# Substitutions in a nanobody modelled against aspartate-semialdehyde dehydrogenase

The surface that the binder covers on the target, aspartate-semialdehyde dehydrogenase from Altererythrobacter, comprises a short helix, several strands and the adjoining loops. It mixes hydrophobic side chains with polar and acidic ones. The binder is a 124-residue nanobody (VHH) that approaches it through its complementarity-determining regions (CDRs).

Target sequence: MKWIAALPLFALLACSPAADEGAAEEAAVAPVPEPAKPSVNLDATGITVPAQDGQAAVQVAFGTERGQVEDALASALGSIKERASQSECPAGVISTTVYDGIVLNFQGGNFVGWMASGGDYVPDLPRAELAEAAGGLTEVTDSTLGAEFYLGKEGDPVISFLFDSDGDTAKVSRLWAGTNCILR

Starting binder sequence: QVQLVESGGGLVQAGGSLRLSCAASRRISDSHNMAWFRQAPGKEREFVAKINVAGTLTTYGDSVKGRFTISRDNAEYLVYLQMDSLKPEDTAVYYCAAVGPLNFSTRPEDFAYWGQGTQVTVSS

This is the structural model for those sequences.
Amino acid sequence: MKWIAALPLFALLACSPAADEGAAEEAAVAPVPEPAKPSVNLDATGITVPAQDGQAAVQVAFGTERGQVEDALASALGSIKERASQSECPAGVISTTVYDGIVLNFQGGNFVGWMASGGDYVPDLPRAELAEAAGGLTEVTDSTLGAEFYLGKEGDPVISFLFDSDGDTAKVSRLWAGTNCILR
Amino acid sequence: QVQLVESGGGLVQAGGSLRLSCAASRRISDSHNMAWFRQAPGKEREFVAKINVAGTLTTYGDSVKGRFTISRDNAEYLVYLQMDSLKPEDTAVYYCAAVGPLNFSTRPEDFAYWGQGTQVTVSS
Repeated sequence: MKWIAALPLFALLACSPAADEGAAEEAAVAPVPEPAKPSVNLDATGITVPAQDGQAAVQVAFGTERGQVEDALASALGSIKERASQSECPAGVISTTVYDGIVLNFQGGNFVGWMASGGDYVPDLPRAELAEAAGGLTEVTDSTLGAEFYLGKEGDPVISFLFDSDGDTAKVSRLWAGTNCILR
Repeated sequence: QVQLVESGGGLVQAGGSLRLSCAASRRISDSHNMAWFRQAPGKEREFVAKINVAGTLTTYGDSVKGRFTISRDNAEYLVYLQMDSLKPEDTAVYYCAAVGPLNFSTRPEDFAYWGQGTQVTVSS
């Protein structure tokens, strides 16, 4: 006599889609662009903040008192990173106010120079294109700094440039005007 | 203090010519790139032409290229806009503007100094 085992058939009505709580990768919210800081105009005799929102342009020339310079440029340059003093400069003792990408130099409490080394203050053009756009650059022959050029006429205030290499594709590493601590 | 002053605007027939002048202070003329912008009624300010400090490089807006010429007289601190083959679409207030020597933008928000403008009207 053969035993017949009946298997019970359970019909399960599954009434749930599998909740695939598959890790919803948190959709990165695209950052809302912050309002651009006012740009500055760098020149051989100082710094200018362009006219904005019904305010006239503010020209900050070399010779301006340090407190006035820092106040006028606060919104355009952002936070002061450091104030320092450099006592071993060929030009004499220089006091500095350091920002992100630009340094302001003072002697006797007066604005005497600036140096830009980063951020939007440094032209992002190869040397040949920069020279064409600026209307020419003059090479400093026998410079101990390397690939040194200037914009302007000899005997007038100039903007000086140091490039990171020789040749037409070199990039600006630094630019400056006025009195700076330059060790040659 | 007024640092840029335009002159030479007026009424002209289509196909005619005008020359605009901009008088700048010595400091601006000696150290800045100079430009012309224009603004027609109900429109945003439009780039017209730019000339570098040395007067050796010029840039033009597409709508005026080949018809307008920017030049400068650095000894007299003057910038000119010669406008030839004028069209009714050239009707606008024309503004002289200045920007630092290392600023190569043509956007109006990048310019540091502005004149008060001169009206140019081109009749058909």

Residues are numbered sequentially along each chain, without an antibody numbering scheme. All structures and effects on binding are computed predictions, and none is measured. Each mutant is made from the running best, initially the starting design, and is compared with it.

## 1. A112W

With A112W on the binder, predicted binding is sharply down against the running best. Ala112, in CDR3, rests against the target's Thr48 and Pro50, whereas the tryptophan mutant cannot be placed reliably on the target. A site that fits a methyl group probably lacks room for an indole ring. The starting design is retained.

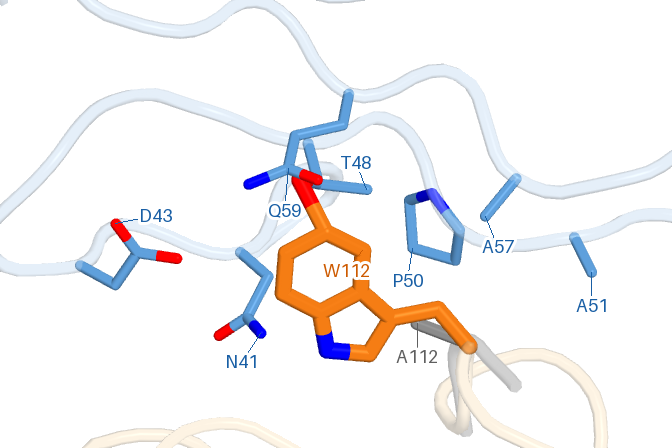
A112W beside target Thr48, Pro50 and Ala51, with the old side chain in gray, the new one in orange and target residues in blue. These views use one predicted model apiece and draw its polar contacts as dashes; the text goes by what most predictions agree on, which may be fewer bonds.

## 2. N52L, L57A and D110S

Following N52L, L57A and D110S, the target is predicted to be bound far worse than by the running best. Beforehand, Asn52 in CDR2 grazes the target from Glu132 to Gly135, Leu57 in the same loop lies against target Ala133, and Asp110 in CDR3 brushes target Ser39 and Asn41. The mutant has no dependable bound arrangement. It loses a polar amide, hydrophobic surface and a charge at once, so this result alone cannot assign the cost.

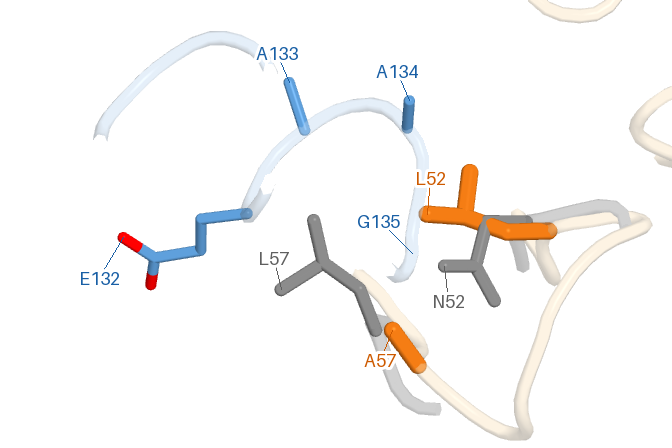
N52L and L57A beside target Glu132, Ala133, Ala134 and Gly135.

## 3. D110S

What D110S produces on its own is much tighter predicted binding. Ser110 makes only light contact, with target Asn41 and Pro50 in place of Ser39 and Asn41. Elsewhere, binder Asn52 gains a hydrogen bond to the backbone of target Ala133. A small, neutral side chain may be easier to accommodate than a carboxylate, letting the whole binder settle more closely. The result also points to one or both CDR2 substitutions as the problem in mutant 2. This mutant becomes the running best.

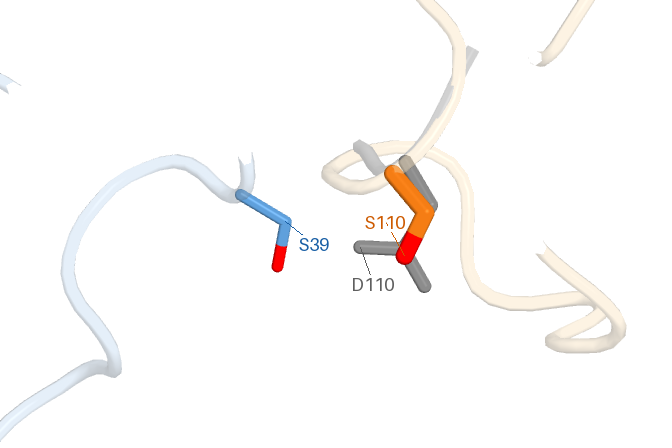
D110S near target Ser39.

## 4. S110N

The next variant carries S110N and is predicted to destabilize binding. Asn110 skims target Lys37 and Asn41, giving up serine's light contact with Pro50, and the bond from binder Asn52 to target Ala133 disappears. Asparagine is neutral but about as large as aspartate, which suggests that size matters here and that removing the charge is not the whole explanation. Ser110 stays.

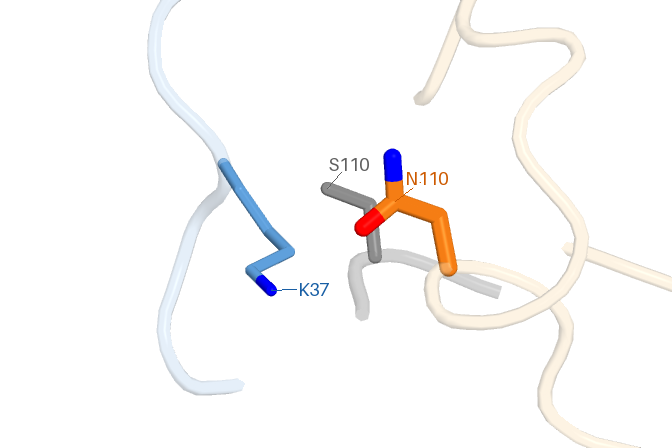
S110N near target Lys37.

## 5. R27S, L57F and L102I

With R27S, L57F and L102I, the binder is expected to bind the target much more avidly. In CDR1, Ser27 gives up the arginine's contact with target Gln59 and finds no lasting partner. Phe57 covers both Glu132 and Ala133 on the target helix, where leucine reaches only Ala133. In CDR3, Ile102 keeps target Ile159 but releases Pro123 and Phe161. Contacts from binder Ala54 to target Gly135 and from binder Pro101 to target Leu151 also lapse.

The broad aromatic face at position 57 is a plausible source of the gain, although no substitution is isolated and the lost contacts do not explain an improvement. All three are carried forward, with D110S, in the new running best.

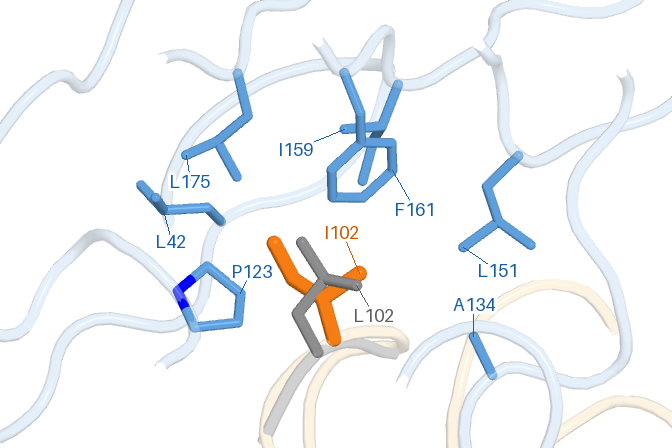
L102I among target residues including Pro123, Leu151, Ile159 and Phe161.

## 6. P101T, I102F and R107K

With P101T, I102F and R107K in CDR3, predicted binding falls steeply. In the running best, Pro101 lies against target Asp43, Ile102 meets target Ile159, and Arg107 just reaches target Ser39. No trustworthy complex emerges for the mutant. Removing proline may loosen the loop, and phenylalanine may crowd a site that takes leucine or isoleucine, but these effects cannot be separated from each other or from the lysine's.

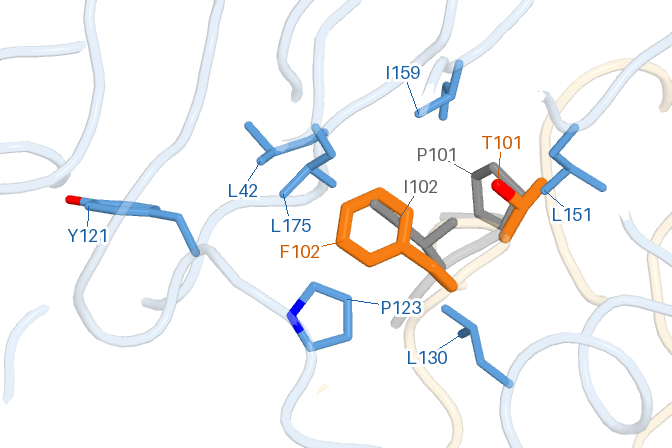
P101T and I102F near target Leu42, Pro123, Leu151 and Ile159.

## 7. N52Y, A54H and A112F

After N52Y, A54H and A112F, the target is expected to be held far more weakly than by the running best. There, Asn52 hydrogen-bonds to the backbone of target Ala133, Ala54 grazes target Gly135, and Ala112 forms a backbone-to-backbone hydrogen bond with target Ala51. The mutant's placement is uncertain. Each substitution puts a ring where the binder comes close to the target, so crowding is a reasonable inference. It agrees with A112W, without singling out position 112.

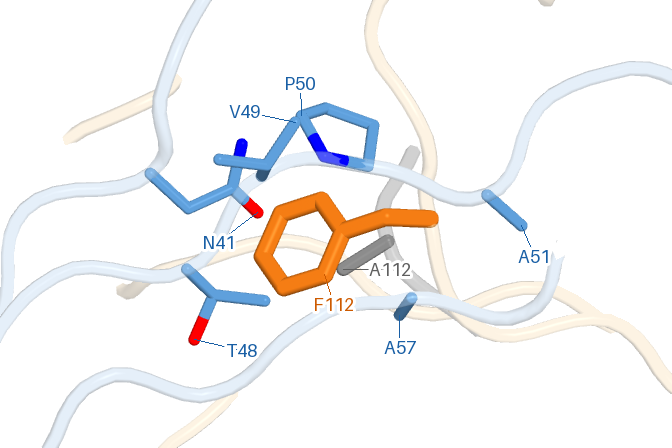
A112F laid onto the earlier design's pose, near target Thr48, Pro50 and Ala51.

## 8. F104L

F104L produces weaker predicted binding. Phe104, in CDR3, spans a hydrophobic patch formed by target Leu125 in a loop and Leu130, Ala133 and Ala134 in the helix. Leucine retains only Leu125. The rest of the binder adjusts: Pro101 moves from target Asp43 to Leu151, Ile102 gains target Phe161, and Asn52 leans against target Ala133. These additions apparently cannot replace a ring that bridges loop and helix, and Phe104 is kept.

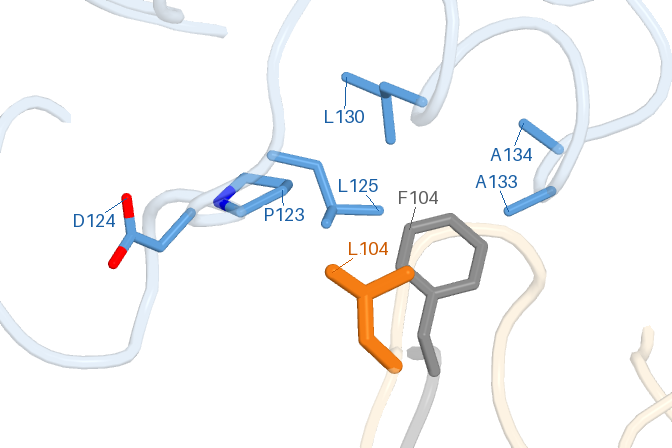
F104L beside target Leu125, Leu130, Ala133 and Ala134.

## 9. V99F, P101R and Y113N

This variant combines V99F, P101R and Y113N, all in CDR3, and is modelled as strongly destabilizing for binding. Before the change, Val99 brushes target Asn41, Pro101 meets target Asp43, and Tyr113 lies across target Thr48 and Ala57. Afterwards, the binder has no well-defined position on the target. Arginine could in principle pair with Asp43, but any such benefit may be outweighed by added bulk, the loss of proline's rigidity or the removal of the tyrosine ring.

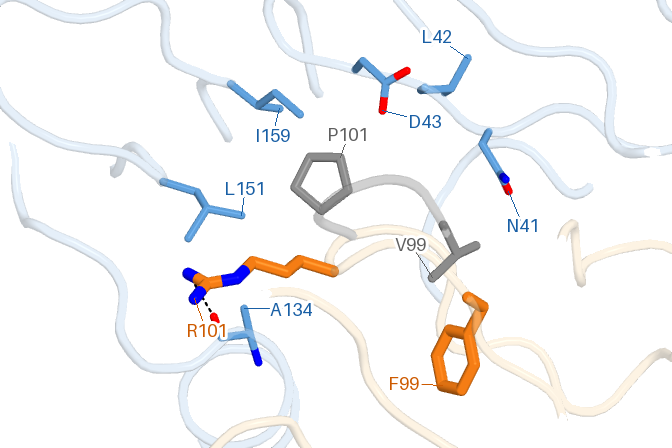
V99F and P101R near target Asn41, Leu42, Asp43 and Leu151.

## 10. F57L, F104L and F111Y

With F57L, F104L and F111Y, the binder is predicted to bind much less avidly. Leu57 keeps target Ala133 but loses Glu132, and Leu104 keeps target Leu125 and Ala133 but loses Leu130 and Ala134. Tyr111, in CDR3, skims target Pro50 and Ala51 just as phenylalanine does. Binder Pro101 again trades target Asp43 for Leu151, while Ile102 trades target Ile159 for Pro123 and Phe161. The drop exceeds that of F104L alone, possibly because both rings that cover the helix are gone, though a cost from Tyr111 is not excluded.

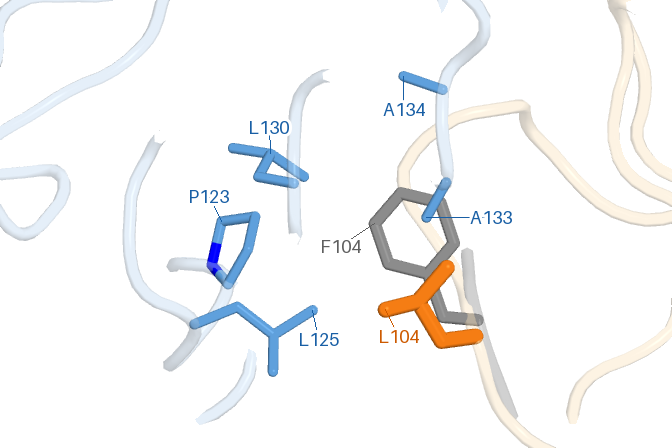
F104L with target Pro123, Leu125, Leu130, Ala133 and Ala134.

## 11. F57I, S110V and Y113F

F57I, S110V and Y113F on the binder bring predicted binding down. Ile57 only grazes target Glu132, Ala133 and Gly135. Val110 preserves the backbone hydrogen bond to target Asn41 that Ser110 makes in the running best, and Phe113 keeps target Thr48 and Ala57 while adding Gln59. Binder Asn52 shifts its hydrogen bond from the backbone of target Ala133 to that of Ala134, and binder Ala112 loses its bond to target Ala51 while gaining contact with Thr48. Poorer helix coverage and the lost bond may both contribute.

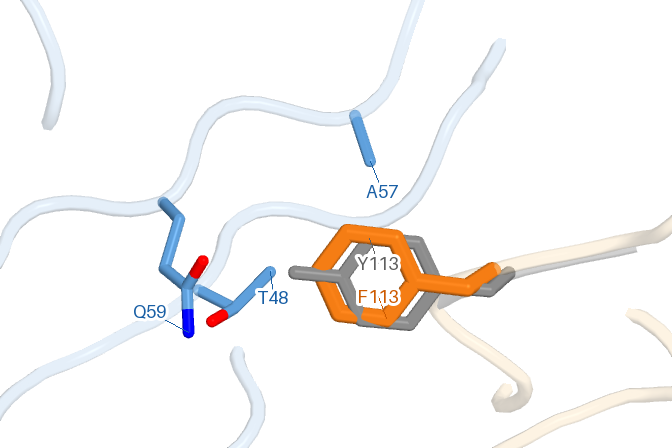
Y113F beside target Thr48, Ala57 and Gln59.

## 12. F57R

Following F57R, the target is predicted to be bound less well than by the running best. Arg57 still lies along target Glu132 and Ala133 and adds a salt bridge to Glu132. Binder Ala54, Pro101 and Ala112 also gain contacts, with target Gly135, Leu151 and Thr48 respectively. The contacts alone therefore do not explain the decline. A surface salt bridge competes with water, and it may not repay the cost of ordering a flexible side chain in place of a rigid ring.

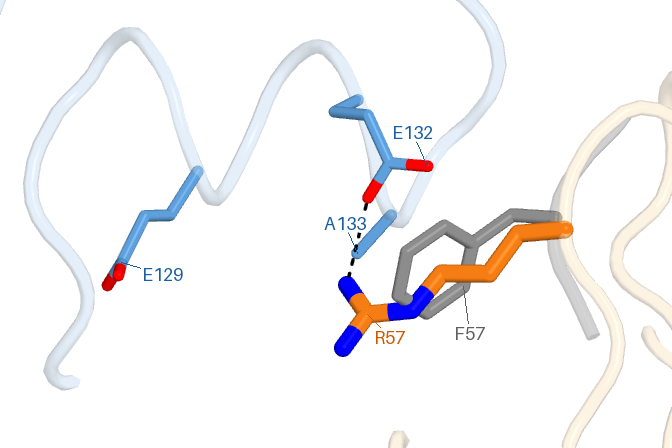
F57R beside target Glu129, Glu132 and Ala133.

## 13. F104I

The product of F104I is much weaker modelled binding. Like leucine in mutant 8, isoleucine holds target Leu125 but loses Leu130, Ala133 and Ala134, and binder Pro101 shifts from target Asp43 to Leu151. Hydrophobicity alone thus seems insufficient at position 104. Isoleucine's branching next to the backbone might account for its larger penalty, although the two aliphatic side chains reach the same target residue.

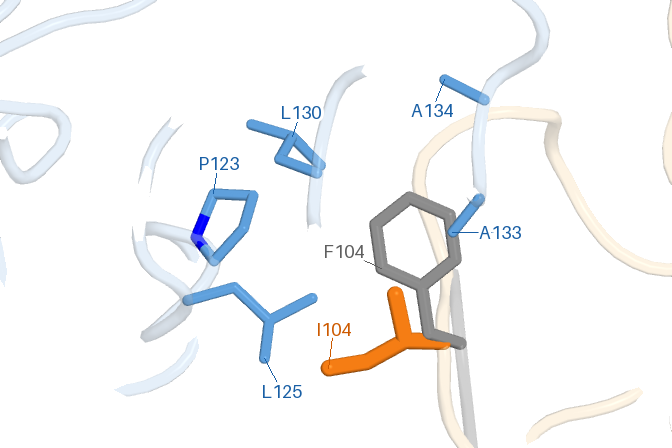
F104I beside target Leu125, Leu130, Ala133 and Ala134.

## 14. G100R

The variant G100R is computed to be strongly destabilizing for binding. Gly100, in CDR3, hydrogen-bonds through its backbone to Asn41 on a target strand, and the arginine mutant yields no credible bound structure. Glycine probably allows the close approach or backbone conformation that this bond requires, and a long, charged side chain could obstruct either.

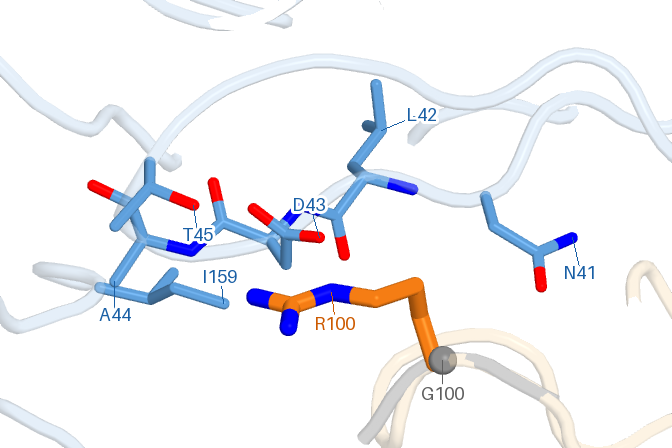
G100R laid onto the earlier design's pose, near target Asn41, Leu42, Asp43 and Ile159.

## 15. F57Y

With F57Y, the binder may well bind the target about as before, according to the prediction. Tyrosine covers target Glu132 and Ala133 as phenylalanine does, and binder Ala112 gains a contact with target Pro50. The shared ring appears to be what counts, with the hydroxyl tolerated but of no evident benefit. The running best keeps Phe57.

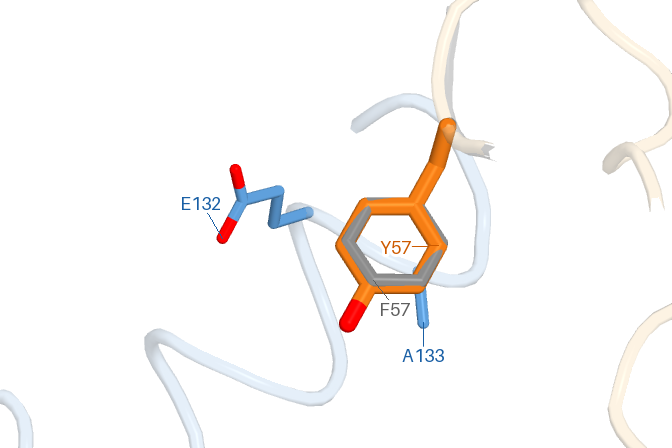
F57Y beside target Glu132 and Ala133.

## 16. T56I

With T56I on the binder, predicted binding is far below that of the running best. Thr56, in CDR2, lightly touches target Glu132 and Gly135, and isoleucine retains only the faint contact with Gly135. So small a change in contacts does not explain so large a loss. The threonine hydroxyl may help shape CDR2 or suit this partly polar edge better than a hydrocarbon does.

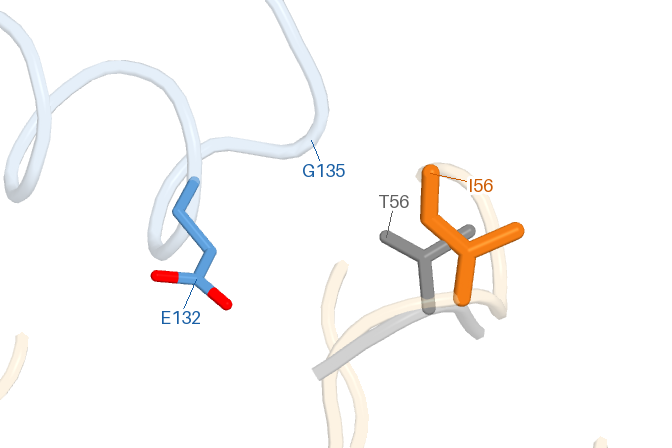
T56I near target Glu132 and Gly135.

## Final design and preferences of the target

The best design overall is mutant 5, which carries R27S, L57F, L102I and D110S. It has a confidently modelled interface and is predicted to bind far better than the starting design.

Final binder sequence: QVQLVESGGGLVQAGGSLRLSCAASRSISDSHNMAWFRQAPGKEREFVAKINVAGTFTTYGDSVKGRFTISRDNAEYLVYLQMDSLKPEDTAVYYCAAVGPINFSTRPESFAYWGQGTQVTVSS

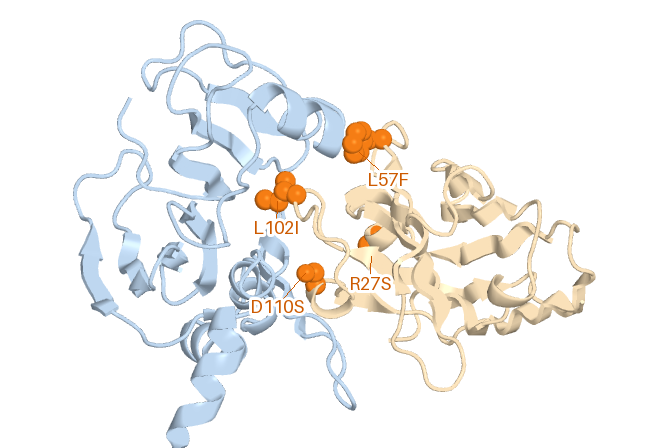
The final complex, with the target in pale blue, the binder in pale orange and side chains that differ from the start as orange spheres.

At the target helix, the predictions favor aromatic rings on the binder: phenylalanine at 104, spanning target Leu125, Leu130, Ala133 and Ala134, and phenylalanine or tyrosine at 57, over target Glu132 and Ala133. Thr56 is preferred to isoleucine, and the best design has Asn52 bonded to the target's Ala133 backbone.

Near target Asn41 and Ala51, they favor small binder residues, with Gly100, Ser110 and Ala112 all forming backbone hydrogen bonds. Binder Pro101, Ile102 and Tyr113 complete the interface against target Asp43, Ile159, and Thr48 and Ala57 respectively, although these positions are varied only in combinations.

The predictions argue against bulky side chains at binder positions 100 and 112, aspartate or asparagine at 110, leucine or isoleucine at 104, and giving up the ring at 57 for a salt bridge. On this surface they favor broad rings over the helix and compact residues where the two backbones meet.